User: The target is a bacterial GIY-YIG nuclease family protein.
Target sequence: MEYYVYVLRSTKFERNYVGFTRNVSKRLRQHKAGKNKSTKPYLSWKLLFFESFQTKAEALEREKFLKTGKGREYIKSAPWRN
Starting binder: QVSEAKRKKRFKLAEKLFKEAKKEVKKGGASKDDAYTELMQKLVKLFSSIGFPSFEINSIVVKFIEKFDEFIEEIEQ

Folding the sequences together gives this model.
């Protein structure tokens, strides 16, 4: 069973969003449909990248890191960022 | 190391797996979410076994997430 940490970039604003899910496609559609209070004000969104983990604990730790200042620097410098 | 031939074919290989996932949804063999999840797993597994670095695998998968969203929109119209 796999767990995913994903990073979204707003298409209209200078904002990223970091989340955790078992289903990236379903979660992205929920964000784009305005069903998440944190991301609704900055619609719309693109998926920048995701990372997969075999355990929930690993995924949650990674999500926590990506929400820190060092995590934000990692997202800015990642080669998949466009 | 990934050969130049395999690198040139990466989107063709991914497209083949994507077409299989679409067929599963259309024939009712898998839900939209399950088919997508299985596609992502197959893409990661395939390109990891060939030796692609993770940032290239990520780029391929992100592109096919966008294609999958387009497919879902078409069938829901």
């Amino acid at each position: 069973m796999e767990y995913y940490v994903y990073v979204l970039r707003s298409t209209k604003f200078e904002r990223n969003y970091v989340g955790f899910t078992r289903n990236v496609s379903k979660r992205l559609r929920q964000h784009k449909a305005g069903k998440n209070k944190s991301t609704k004000p900055y619609l719309s969104w693109k998926l920048l990248f995701f990372e997969s983990f075999q355990t929930k604990a690993e995924a949650l730790e990674r999500e926590k890191f990506l929400k820190t200042g060092k995590g934000r620097e990692y997202i800015k410098s990642a080669p998949w960022r466009n | 190391q990934v050969s130049e031939a395999k690198r040139k074919k990466r989107f063709k290989l991914a497209e083949k797996l994507f077409k299989e996932a679409k067929k599963e949804v259309k024939k009712g063999g898998a839900s939209k979410d399950d088919a997508y999840t299985e596609l992502m797993q197959k893409l990661v597994k395939l390109f990891s076994s060939i030796g692609f670095p993770s940032f290239e695998i990520n780029s391929i998968v992100v592109k096919f997430i966008e294609k999958f969203d387009e497919f879902i929109e078409e069938i829901e119209q």

Expert: All structures and binding changes here are computed, not measured.

User: What does D33R/N58D/F68Y do to the binder?

Expert: The starting binder has no reliable placement, so its contacts are unknown. Predicted binding is weaker with these mutations. This design cannot be placed either, leaving the cause unclear, and the start remains the current lead.

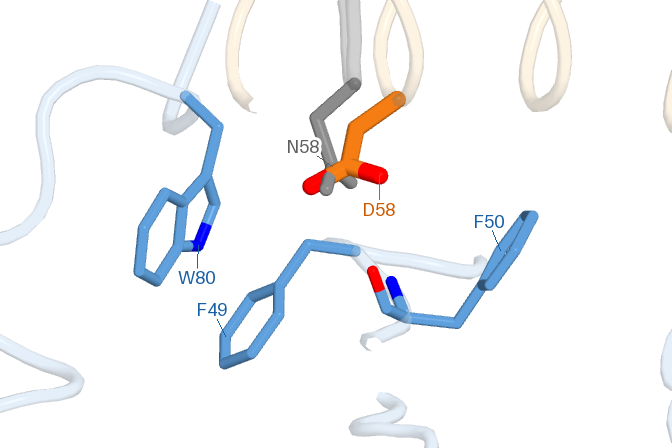
N58D near target F49, F50 and W80, with old side chains gray, new ones orange and target residues blue. Each close-up shows one of several predicted models, with close polar atoms joined by dashes; the text goes by what most predictions agree on, which may be fewer bonds.

User: And S59V/E70N/E73D, again with no known contacts beforehand?

Expert: Computed binding goes up, making this the current lead. The binder now has a defined pose: its V59 rests against target W80 and its D73 forms a salt bridge with target R29, while its N70 makes no lasting contact. Greasy contact and charge pairing probably help anchor the third helix.

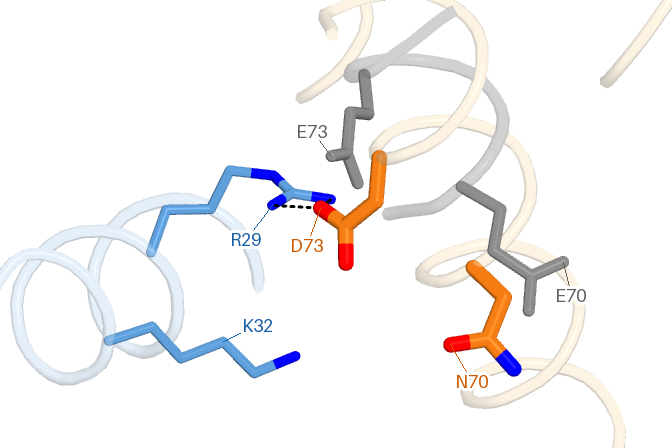
E73D and E70N near target R29 and K32.

User: Binder D33 hydrogen-bonds to target S25 and touches K26, while binder V44 and V59 meet target F50 and W80. What about D33N/V44N/V59M?

Expert: Predicted binding weakens, so the lead stays. The pose becomes uncertain, perhaps because a charge is lost and a polar amide faces an aromatic ring.

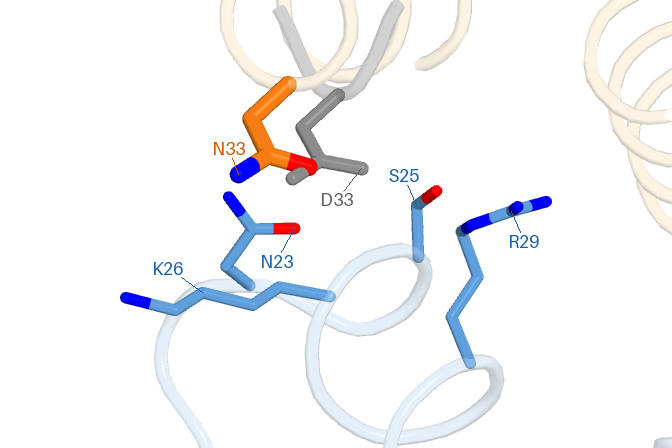
D33N near target S25 and K26.

User: What of D33E/N58H/I72V? Besides D33, it changes binder N58, which touches target F49 and hydrogen-bonds to F50's backbone, and binder I72, which lies against target R29.

Expert: Computed binding drops sharply, and the design is set aside. No dependable pose remains. Histidine may not reproduce the backbone bond, but the mutations cannot be judged separately.

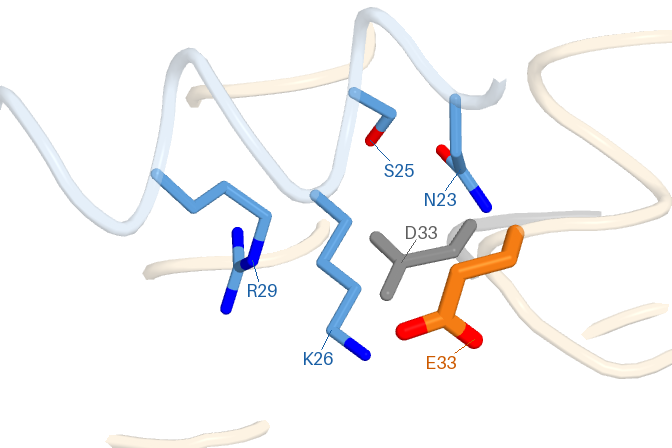
D33E near target S25, K26 and R29.

User: Q41W/N58L/D69Y changes that asparagine too. Binder Q41 hydrogen-bonds to target Y4, and binder D69 forms salt bridges with target R29 and K32. What happens?

Expert: Predicted binding is much weaker, and the lead holds. The binder has no clear placement, plausibly because bulky, uncharged groups replace well-matched polar ones.

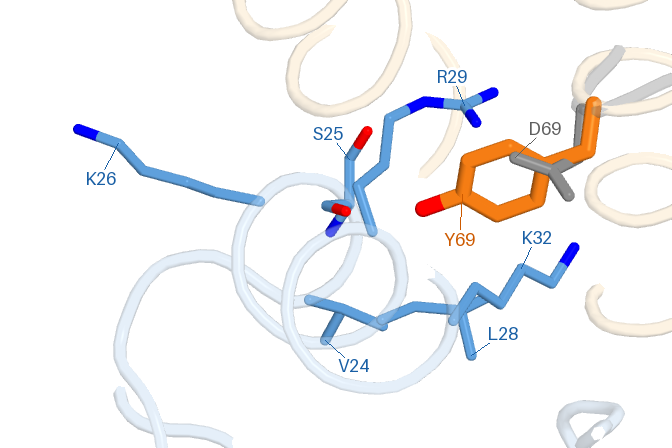
D69Y laid onto the lead's pose, near target R29 and K32.

User: How about K32R/D33A/E76R? Alongside D33's contacts, binder K32 grazes target S25, and binder E76 grazes target R29.

Expert: Computed binding falls steeply, so nothing carries forward. The pose is unresolved. Removing acids and adding positive charge likely suits the basic patch around target K26 and R29 poorly.

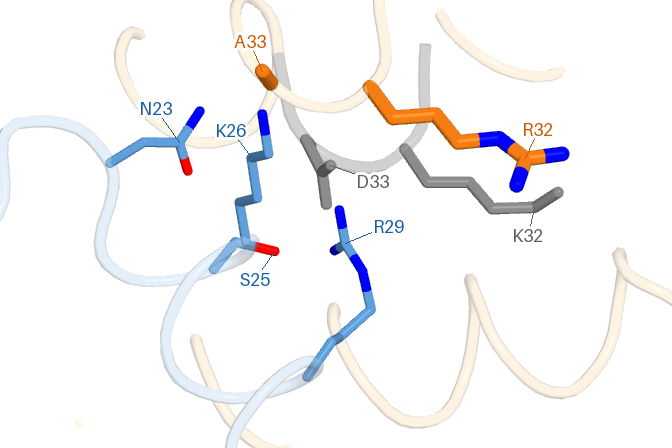
D33A and K32R near target S25, K26 and R29.

User: Next is D33E/Y36F/F55H. Binder D33 still meets target S25 and K26, binder Y36 sits against target V24 and S25, and binder F55 against target P79.

Expert: Predicted binding is stronger, and this becomes the current lead. Binder E33 touches the same residues without the hydrogen bond, and F36 keeps the tyrosine's partners. Binder H55 reaches target W80 as well as P79, and binder I65 gains target L47. The added contact may explain it. Evidently D33E is tolerable in this combination.

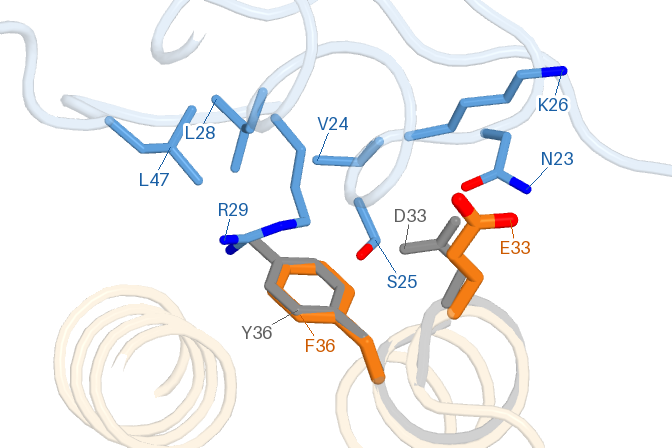
D33E and Y36F near target V24, S25 and K26.

User: And G29K/N58H/D69E? Binder G29, in a loop, has no lasting contact; N58 holds target F49 and F50's backbone, and D69 pairs with target R29 and K32.

Expert: Computed binding goes down a long way, leaving the lead unchanged. Binder K29 stays clear of the target. Binder H58 touches target F49, E51 and W80 but lacks the backbone bond, and binder E69 rests on target L28 with no salt bridges. Binder I65 also loses target L47, and binder D73 a bridge to target K32. Side-chain geometry seems to matter, even when charge is kept.

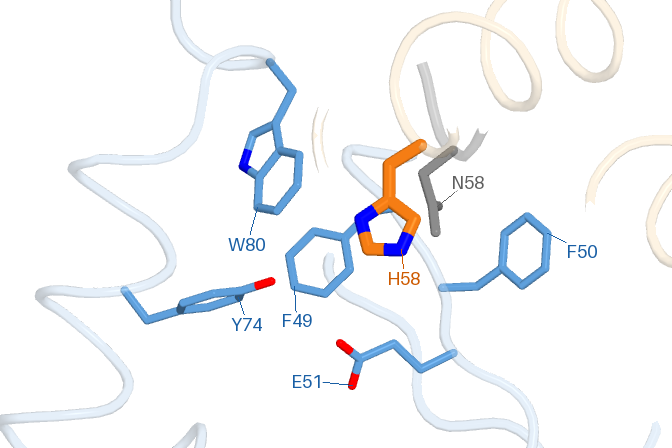
N58H near target F49, F50, E51 and W80.

User: Binder M40 nestles against target Y4, V24 and F50, V59 against target W80, and E76 now pairs with target R29. What does M40A/V59A/E76R give?

Expert: Much weaker predicted binding, so the lead stands. No reliable pose emerges. The alanines probably leave hydrophobic gaps, while the arginine would repel target R29.

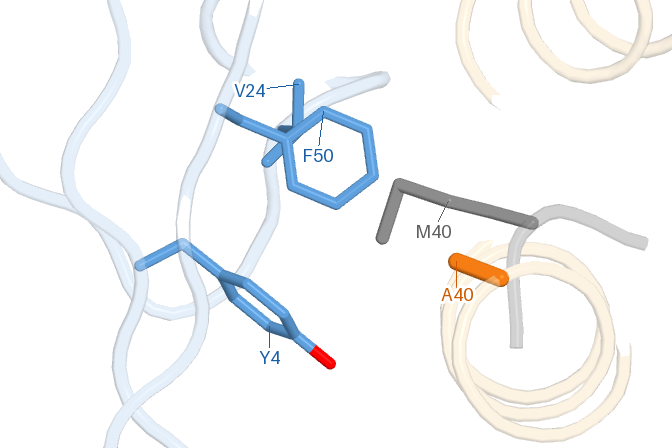
M40A near target Y4, V24 and F50.

User: What about V61A/V62S/E66V? Binder V61 touches target F50, V62 touches target L47, L48 and F50, and E66 hydrogen-bonds to target L47's backbone.

Expert: Computed binding rises, giving a new current lead. Binder A61 keeps target F50, S62 touches target F49 and F50 and bonds to F50's backbone, and V66 leans on target L47. Binder F36, V44 and N58 gain target L28, S52 and E51, respectively. Binder Q41 and N58 lose their bonds to target Y4 and F50, and binder I65 leaves target L47. Smaller side chains may let the helix reseat, with serine taking over the backbone bond.

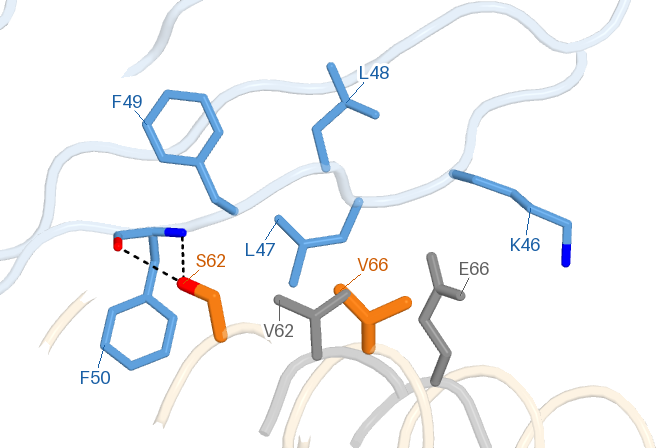
V62S and E66V near target L47, L48, F49 and F50.

User: E33K/S62Q/K63I changes that serine. Binder E33 now hydrogen-bonds to target N23, and binder K63 touches target W80 and N82, bonding to the latter's backbone. The result?

Expert: Predicted binding is far weaker, and the lead is kept. The placement is uncertain. Glutamine may crowd the target's strand, and binder K33 would face a basic patch.

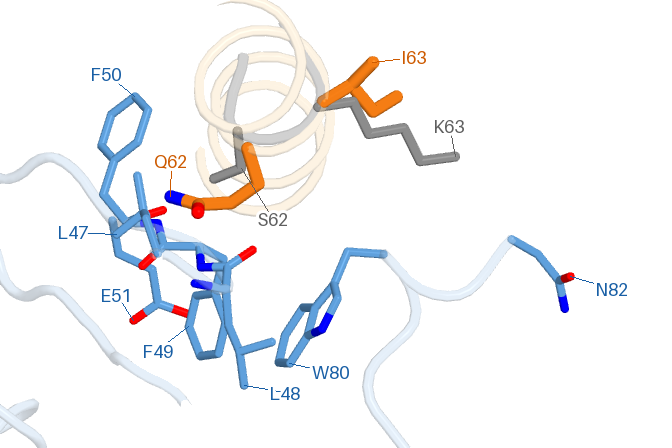
S62Q and K63I laid onto the lead's pose, near target F49, F50, W80 and N82.

User: And E33Q/F36S/I65W? Binder E33 bonds to target N23, F36 covers target V24, S25 and L28, and I65 touches target F50.

Expert: Computed binding plunges, so these are dropped. There is no trustworthy pose. Serine likely leaves the hydrophobic patch uncovered, and tryptophan may be too large.

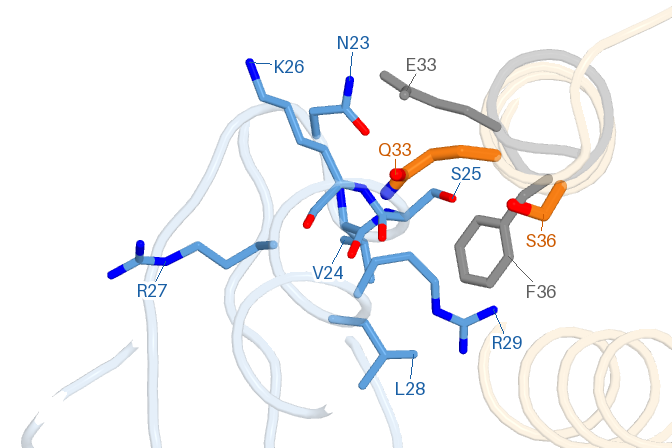
E33Q and F36S laid onto the lead's pose, near target N23, V24, S25 and L28.

User: E33L/F36L/H55Q revisits binder E33 and F36, and changes H55, which now lies against target Y74 and P79. How does it fare?

Expert: Predicted binding weakens greatly, and the lead remains. Binder L33 touches target S25 and K26, its backbone bonding to S25, but loses N23. Binder L36 keeps only target S25, and Q55 just brushes target Y74. Binder T37 gains a hydrogen bond to target S25, and E76 a salt bridge to target R29, but these apparently cannot offset the lost ring contacts and acid.

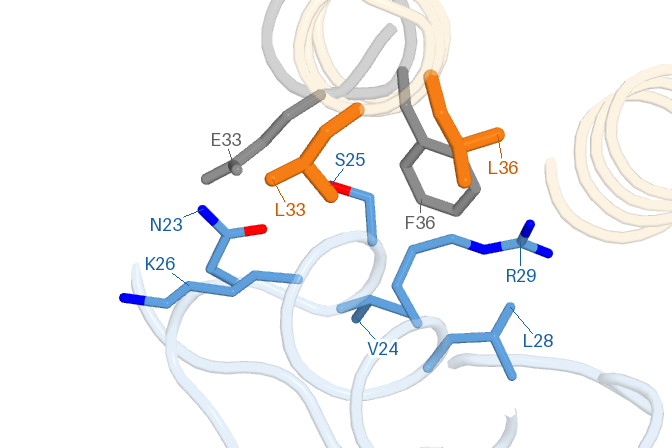
E33L and F36L near target N23, V24, S25 and L28.

User: Binder V44 sits against target F50 and S52, while binder D69 and D73 pair with target K32. What does V44Y/D69E/D73W do?

Expert: Computed binding goes down heavily, with no change of lead. The pose is undefined. Tyrosine may not fit the valine's space, and tryptophan cannot form a salt bridge.

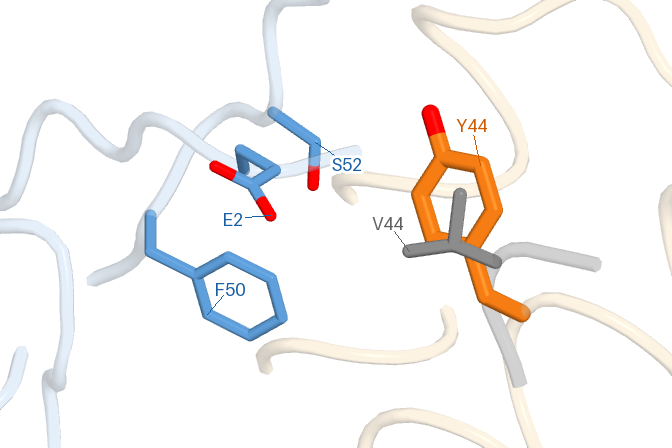
V44Y near target F50 and S52.

User: What about N58E/K63V/I65Q? Binder N58 now touches target E51 and bonds to S52's backbone, K63 meets target W80 and N82, and I65 meets target F50.

Expert: The prediction is much weaker binding, so the lead carries on. The binder cannot be placed reliably. Glutamate could repel target E51, and glutamine offers target F50 less hydrophobic surface.

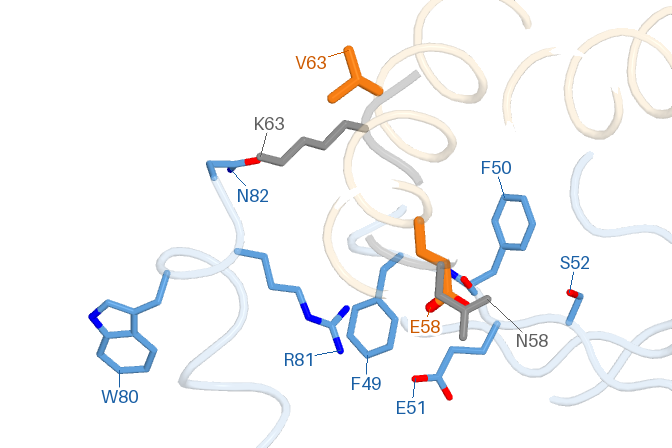
N58E and K63V near target E51, S52, W80 and N82.

User: And E4P/K32T/S54K/K67R? Binder K32 skims target S25, while binder E4, S54 and K67 make no lasting contact.

Expert: Predicted binding is stronger, and this takes over as the current lead. Binder T32 hydrogen-bonds to target R29, and binder K54 lies along target F53 and bonds to S52's backbone. Binder P4 and R67 stay off the interface. Binder E76 gains a bridge to target R29, while H55 loses target P79. The new contacts at both ends of the site probably account for the gain.

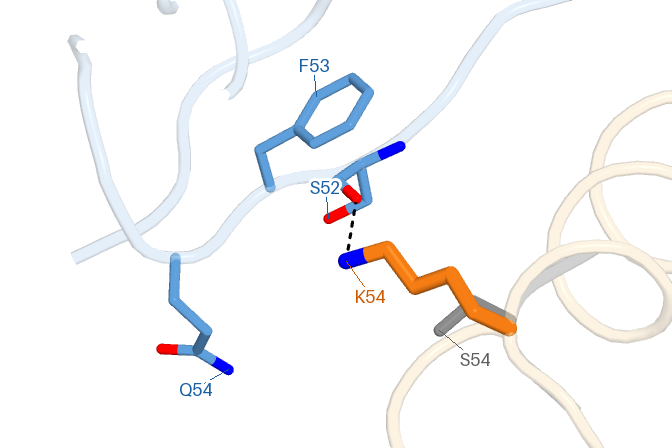
S54K near target S52 and F53.

User: Which design is best overall?

Expert: That last one, with far stronger predicted binding than the start and a confidently modelled interface. It carries S59V/E70N/E73D, D33E/Y36F/F55H, V61A/V62S/E66V and E4P/K32T/S54K/K67R.
Final sequence: QVSPAKRKKRFKLAEKLFKEAKKEVKKGGASTEDAFTELMQKLVKLFSSIGFPKHEINVIASKFIVRFDNFIDEIEQ

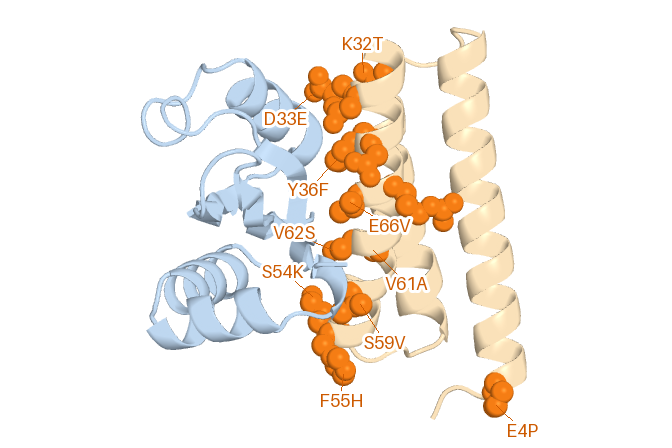
The final complex, with the target pale blue, the binder pale orange and side chains that differ from the start as orange spheres.

User: What does this target want from a binder?

Expert: The predictions favor a hydrophobic center edged with polar contacts, though mutations came in groups, so individual roles are inferred. Binder M40, V44, A61 and I65 surround target F50. Binder F36 supplies a ring for target V24 and L28, V59 meets target P79 and W80, and V66 covers target L47.

The target's strand backbone suits hydrogen-bonding side chains: binder S62 for F50, and binder K54 and N58 for S52. Its basic residues suit acids, with binder D69 and D73 at target K32, D73 also at target K46, and binder E76 at target R29. Binder T32, E33 and N70 add hydrogen bonds to target R29, N23 and K46, respectively.

The predictions argue against removing or reversing those acids, replacing binder N58 or D69, shrinking binder F36 or M40, and putting bulky or polar groups at binder positions 44 and 65.